The target was a DUF2834 domain-containing protein from Burkholderiales.

Target sequence: MKPRHLLAAIAVVGLLLPWFYNLQYFAHGGSVLPGVFFQHAFANPLATAITFDVYLAAIAFSVGVGMDRAAGGLRWWAIPLTFLVGLSFALPGYLWWRLGRGAGAVR

Starting minibinder sequence: HKHEIEMQIIKDTITIVAGLLIQIIRHKKNNKIEKEIAELKAAGEGKKRIAELEMQQKILVIQIIIQAITKILLIGRIFSDLEELDN

A model of the two together, with the target as the first chain:
């Protein structure tokens, strides 16, 4: 299997699986209000650790994207994508796009 | 040589994404542990069981911290590998 197809498959899983659970949260009366969200995000040591894990990884990816000058000006879209959709989609999706550009007609 | 770099990127990406997705499972496990602790405290019994459950929570936190460091390092390696592919 080509590496690029694996990245696309990873990106699809990383998009669908977390969003399935996000929808369950809203269906059970969850809230997106910032006060409620941060109360849950820091409610106990494990929730705090999960929050830091996800955000630190997102920041590290964002820094790497910014430093990846060879990717051109469109690379900046990966940063809002990370924070609005999720790192589990944005990271493999960025790599899928990036490897396609290395082999693509836009060279 | 370039195929090896690409497969390293894939391996690292799988590791990072799997580590992100497992947080869903850890969150669900923690919710069950918190519920059992609350029930035991309300009953006024099971101090030994509560201590066991709190130890499980501490182990999960340690795993998350270790894996967070690993994810950051793997992200760094991925971008280094992309630069190598461009050369």
């Amino acid at each position: 299997m080509k590496p690029r197809h694996l990245l696309a498959a990873i990106a699809v899983v990383g998009l669908l699986l977390p969003w399935f659970y996000n929808l369950q949260y809203f269906a059970h009366g969850g809230s997106v209000l910032p006060g409620v969200f941060f109360q849950h995000a820091f409610a106990n040591p494990l929730a705090t650790a999960i929050t830091f894990d996800v955000y630190l990884a997102a920041i590290a990816f964002s820094v790497g994207v910014g430093m990846d000058r060879a990717a051109g000006g469109l690379r900046w879209w990966a940063i809002p994508l990370t924070f609005l959709v999720g790192l589990s989609f944005a990271l493999p999706g960025y790599l899928w796009w990036r490897l396609g550009r290395g082999a693509g007609a836009v060279r | 040589h370039k195929h090896e770099i690409e497969m390293q990127i894939i391996k690292d990406t799988i590791t990072i994404v799997a580590g992100l997705l497992i947080q869903i499972i850890r969150h669900k496990k923690n919710n069950k542990i918190e519920k059992e602790i609350a029930e035991l405290k309300a009953a006024g019994e099971g101090k030994k069981r509560i201590a066991e459950l709190e130890m499980q929570q501490k182990i999960l936190v340690i795993q998350i911290i270790i894996q967070a460091i690993t994810k950051i390092l793997l992200i760094g390696r991925i971008f280094s590998d992309l630069e190598e592919l461009d050369n």

All structures and outcomes described here were predicted by computation, and none was measured in an experiment.

The first mutant carried E6R, early in the binder's first helix, and was annotated as affinity-neutral in the prediction. The glutamate had rested against target P3, whereas the arginine found no lasting partner. Reversing the charge and losing this contact had no evident cost, which suggested that the position contributed little. The starting design remained the running best.

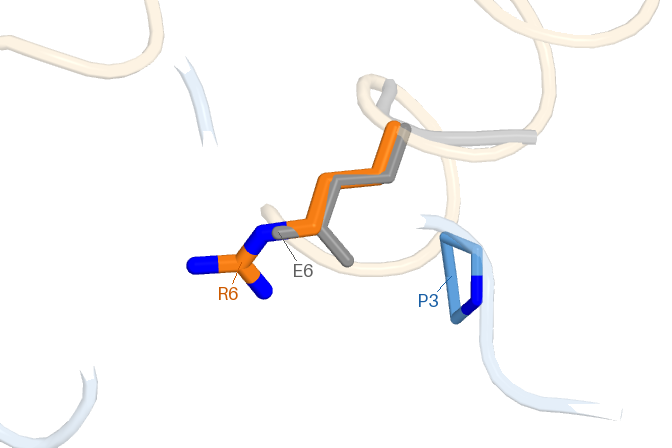
E6R beside target P3, with the old side chain in gray, the new one in orange and the target in blue. The close-ups each come from a single predicted structure, whose polar contacts are dashed; the text counts only contacts that most of the models share.

F79Y, in the binder's second helix, was set against the running best, and its predicted binding was indistinguishable. The phenylalanine had lain against target F61, G64, V65, D68 and Y94. Tyrosine kept all but Y94 and added hydrogen bonds to the backbone of F61 and V65. Elsewhere, binder L21 lost target L17, and binder I75 lost target F61. Gains and losses may have cancelled, and F79 stayed.

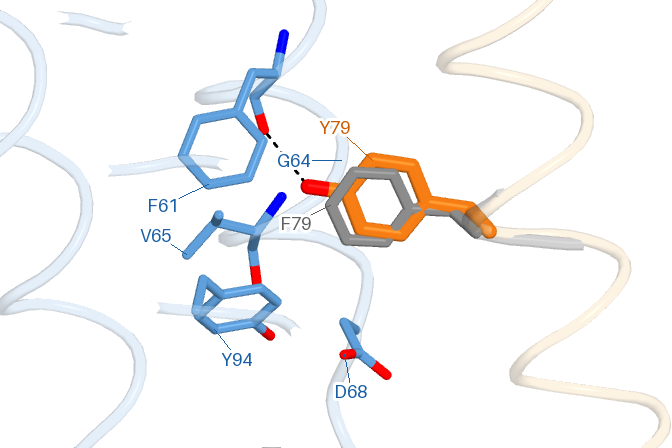
F79Y among target F61, G64, V65, D68 and Y94.

I64Y, also in the second helix, seemed to have lower affinity than the running best when modelled. The isoleucine had fitted against target L46, A49, I50 and D53. Tyrosine lost D53, and binder K28 separated from target Y21. A long, rigid ring probably suited this largely aliphatic patch less well than a compact branched side chain. The substitution was dropped.

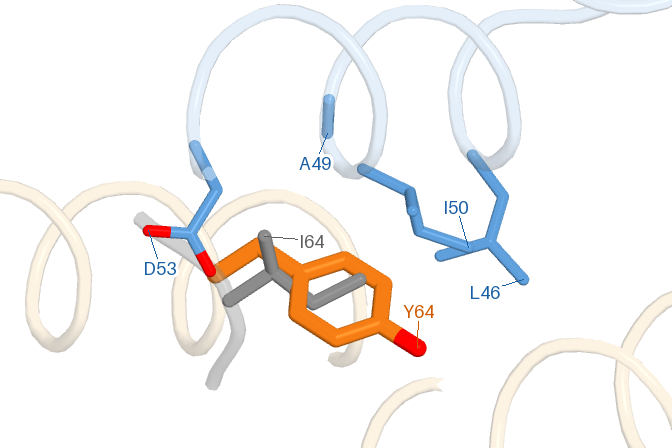
I64Y with target L46, A49, I50 and D53.

Q23N, in the first helix, was annotated as affinity-enhancing by the calculation. Like glutamine, asparagine touched target I50 and hydrogen-bonded to target D53, but with a side chain one methylene shorter. Binder L20 also gained a contact with target V54. The shorter amide may have allowed closer packing while giving up less flexibility on binding. This mutant became the running best.

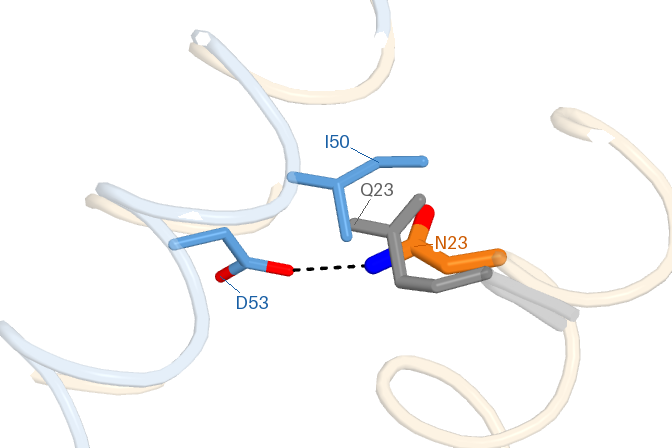
Q23N next to target I50 and D53.

When I9V was compared with the running best, their computed binding could not be told apart. This first-helix isoleucine had only grazed target L95, and valine did the same, although binder E6 lost its contact with target P3. Trimming so peripheral a side chain apparently mattered little, and I9 was retained.

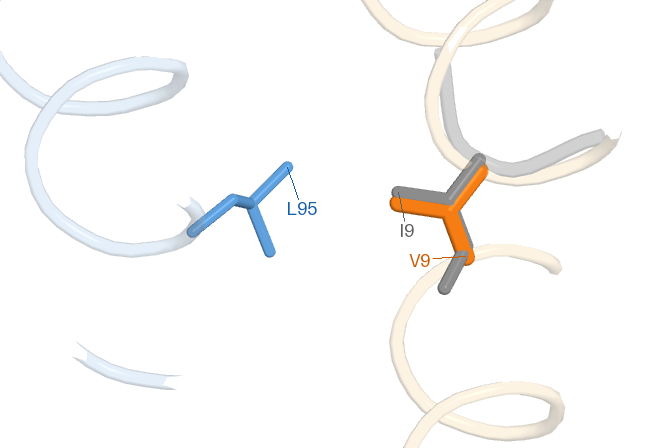
I9V near target L95.

H3M, near the binder's N terminus, appeared to leave the predicted affinity where it was. Histidine had made only a glancing contact with target P3, while methionine settled against it. A flexible nonpolar side chain is a reasonable partner for a proline ring, but the fuller contact brought no clear advantage and was not carried forward.

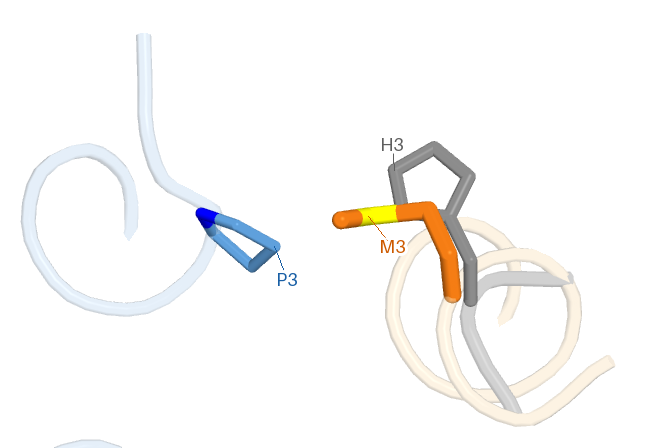
H3M alongside target P3.

The computed annotation for I64V was affinity-neutral. Valine kept the isoleucine's contacts with target A49, I50 and D53 but no longer reached L46. Meanwhile, binder I9 engaged target L95, and binder K71 met target A57. The site seemed to tolerate a slightly smaller branched residue more readily than an aromatic one. The running best kept I64.

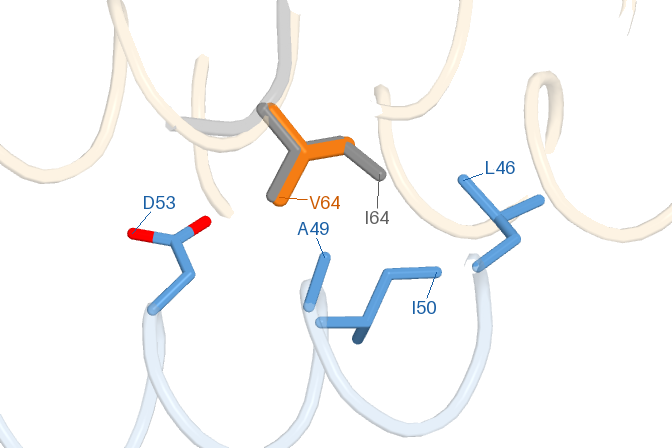
I64V with target L46, A49, I50 and D53.

I64Y was then set against the running best with Q23N present, and its predicted binding was inferior. Tyrosine again touched target L46, A49 and I50 while losing D53. A hydrogen bond from binder N30 to target N44 and a contact between binder K71 and target A57 did not make up the difference. The same result in two backgrounds strengthened the inference of a poor fit, and the mutant was discarded.

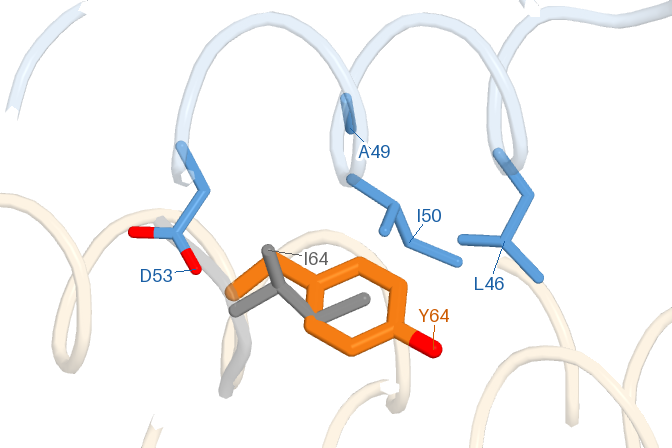
I64Y amid target L46, A49, I50 and D53.

For I14Y+N30E, both in the first helix, the modelled affinity seemed the same as that of the running best. Binder I14 had sat against target I10, which the tyrosine only brushed. Glutamate at position 30 preserved the asparagine's contact with target L46, and binder I9 gained one with target L95. Two harmless changes could not be distinguished from two opposing ones, and neither was kept.

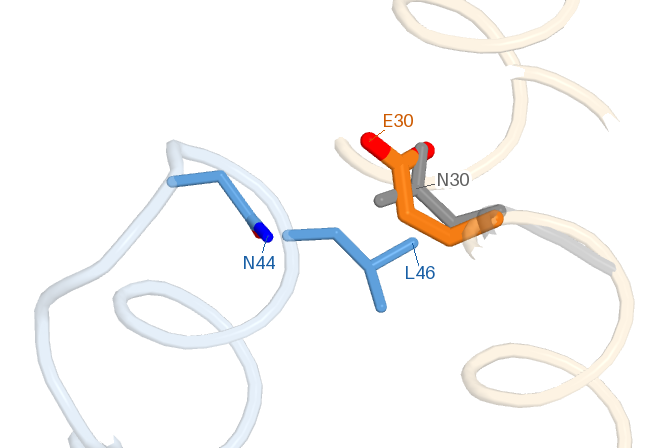
N30E near target N44 and L46.

N30L+F79L, with a substitution in each helix, was annotated as affinity-reducing in the prediction. Leucine at position 30 kept target L46 and added N44 and A47, while binder I24 gained target L17. Leucine at position 79, however, retained only target G64, giving up F61, V65, D68 and Y94. Loss of the broad aromatic face was the likelier cause, consistent with the earlier tolerance of tyrosine, though neither substitution was tried alone. Both were dropped.

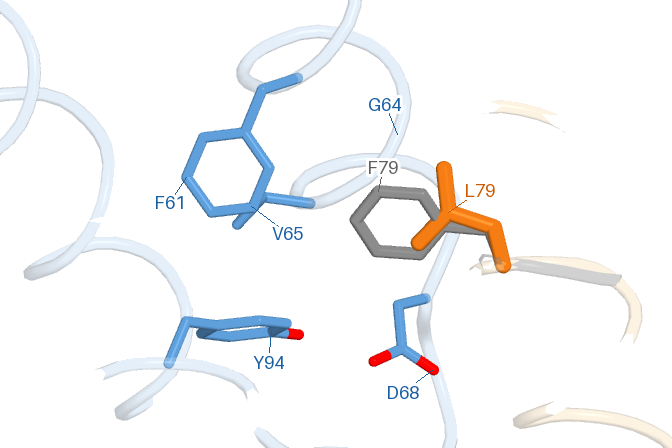
F79L with target F61, G64, V65, D68 and Y94.

K2H, at the start of the first helix, was compared with the running best, and its computed binding was superior. Neither lysine nor histidine made a persistent contact with the target. Binder I9 gained target L95, but that had also happened in neutral mutants, so the contacts did not explain the result. K2H joined Q23N in the running best.

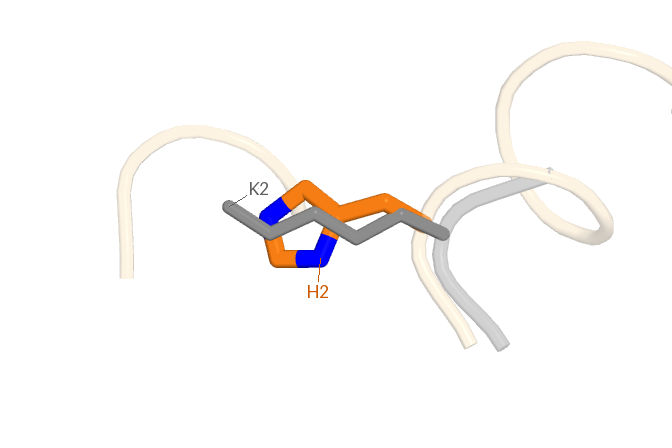
K2H, with no target residue near enough to be drawn.

K71H, in the second helix, seemingly matched the running best in predicted affinity. Lysine had lain against target D53 and formed a salt bridge with it, whereas histidine offered a hydrogen bond. Binder Q67 also hydrogen-bonded to that aspartate, while binder I64 lost touch with it. Farther away, binder T13 and V17 gained target L91 and S88, respectively. Hydrogen bonds could perhaps stand in for the charge pair, but K71 stayed.

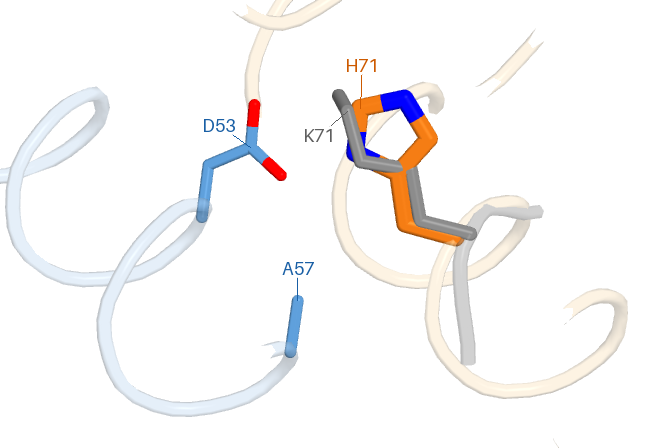
K71H beside target D53 and A57.

I64V, now on the K2H+Q23N background, received a computed annotation of affinity-neutral. Valine again gave up target L46 and held A49, I50 and D53. Binder E34 gained a hydrogen bond to target N44, and binder K71 reached target A57. These adjustments may have offset the small loss of nonpolar surface. The running best was unchanged.

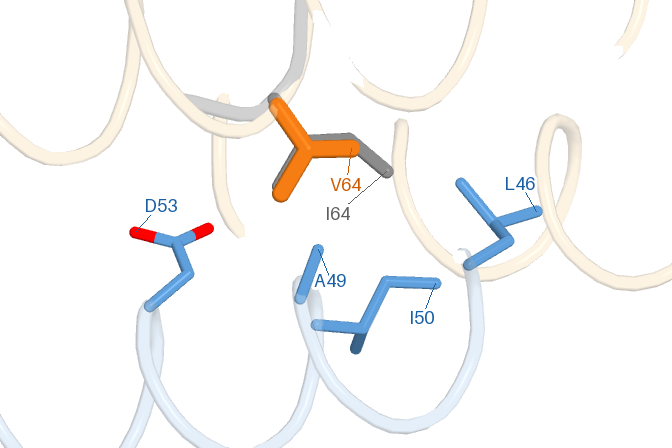
I64V among target L46, A49, I50 and D53.

E34Q+F79Y was set against the running best and proved indistinguishable in modelled binding. Position 34, in the first helix, only skimmed target N44 as either acid or amide. Tyrosine at position 79 again lost target Y94 and hydrogen-bonded to the backbone of target F61 and V65. A hydroxyl must shed water to form such bonds, which might explain why they brought no net gain. Neither substitution was adopted.

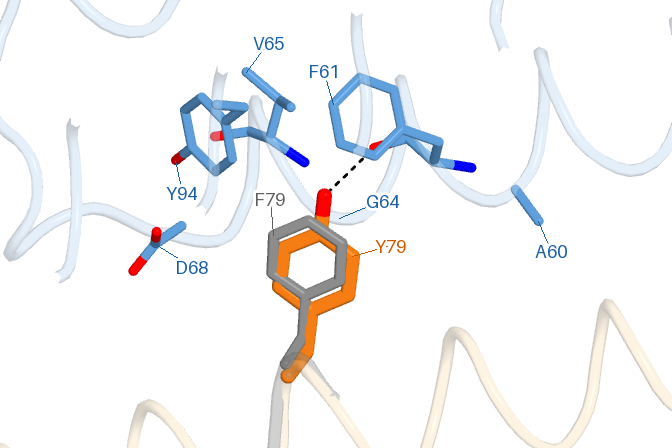
F79Y with target A60, F61, G64, V65, D68 and Y94.

I10A+L85W appeared to have higher predicted affinity than the running best. In the binder's first helix, alanine preserved the isoleucine's contacts with target P3, L6 and L7. Near the end of the second, leucine had scarcely reached target L99, whereas tryptophan spread across R98, L99, G102 and A103. Binder H3 and M7 gained target P3, and binder E6 gained target L99, while binder T13 lost target I10 and binder I75 lost target F61.

The smaller alanine may have let its helix settle closer, and the large indole may have extended the interface over the end of a target helix. Neither could be credited separately, and both entered the running best.

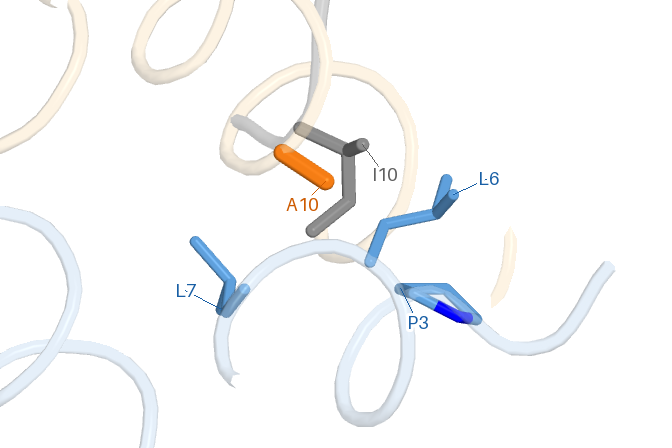
Binder I10A against target P3, L6 and L7.

On this background, I64V was annotated as affinity-neutral by the calculation. Valine once more kept target A49, I50 and D53 and lost L46, while binder I75 regained target F61. The isoleucine's extra reach again seemed dispensable, but removing it offered no benefit, so I64 remained.

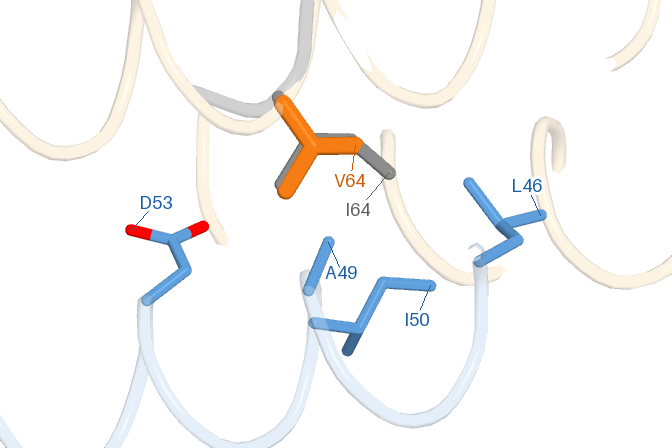
I64V beside target L46, A49, I50 and D53.

The best design overall carried K2H+I10A+Q23N+L85W. It was predicted to bind far better than the starting design, and its interface was modelled with confidence.

Final sequence: HHHEIEMQIAKDTITIVAGLLINIIRHKKNNKIEKEIAELKAAGEGKKRIAELEMQQKILVIQIIIQAITKILLIGRIFSDLEEWDN

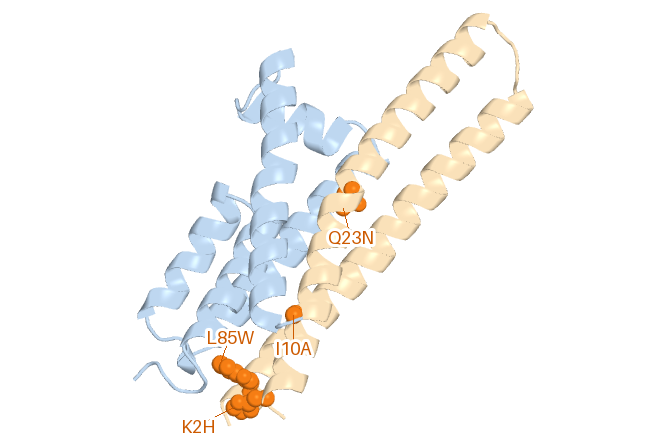
The whole final complex, with the target in pale blue, the binder in pale orange and the side chains of K2H, I10A, Q23N and L85W as orange spheres.

Taken together, the predictions favored two binder helices presenting a mostly nonpolar face to this target. On the first, T13, I14, I16, V17, L20, L21 and I24 covered a surface that included target I10, P18, Y21, L87, L91 and P92. On the second, L60, V61 and I64 gathered around target L46, I75 met target A57 and A60, and I78 and L82 met target L95. Most of these positions were never varied, so their importance was inferred from contacts alone.

Within that face, target D53 had polar partners throughout. Asparagine was preferred to glutamine at binder position 23, and lysine or histidine served at 71. The predictions also favored a compact branched residue, isoleucine or valine, at binder position 64, an aromatic ring at 79, and a small alanine at 10 together with a broad tryptophan at 85. Histidine was preferred at position 2 for no evident structural reason.

The changes to avoid were tyrosine at binder position 64 and, probably, loss of the ring at 79. The substitutions tried at peripheral positions 3, 6, 9 and 34 did little for predicted affinity, as did the extra hydrogen bonds from tyrosine at 79.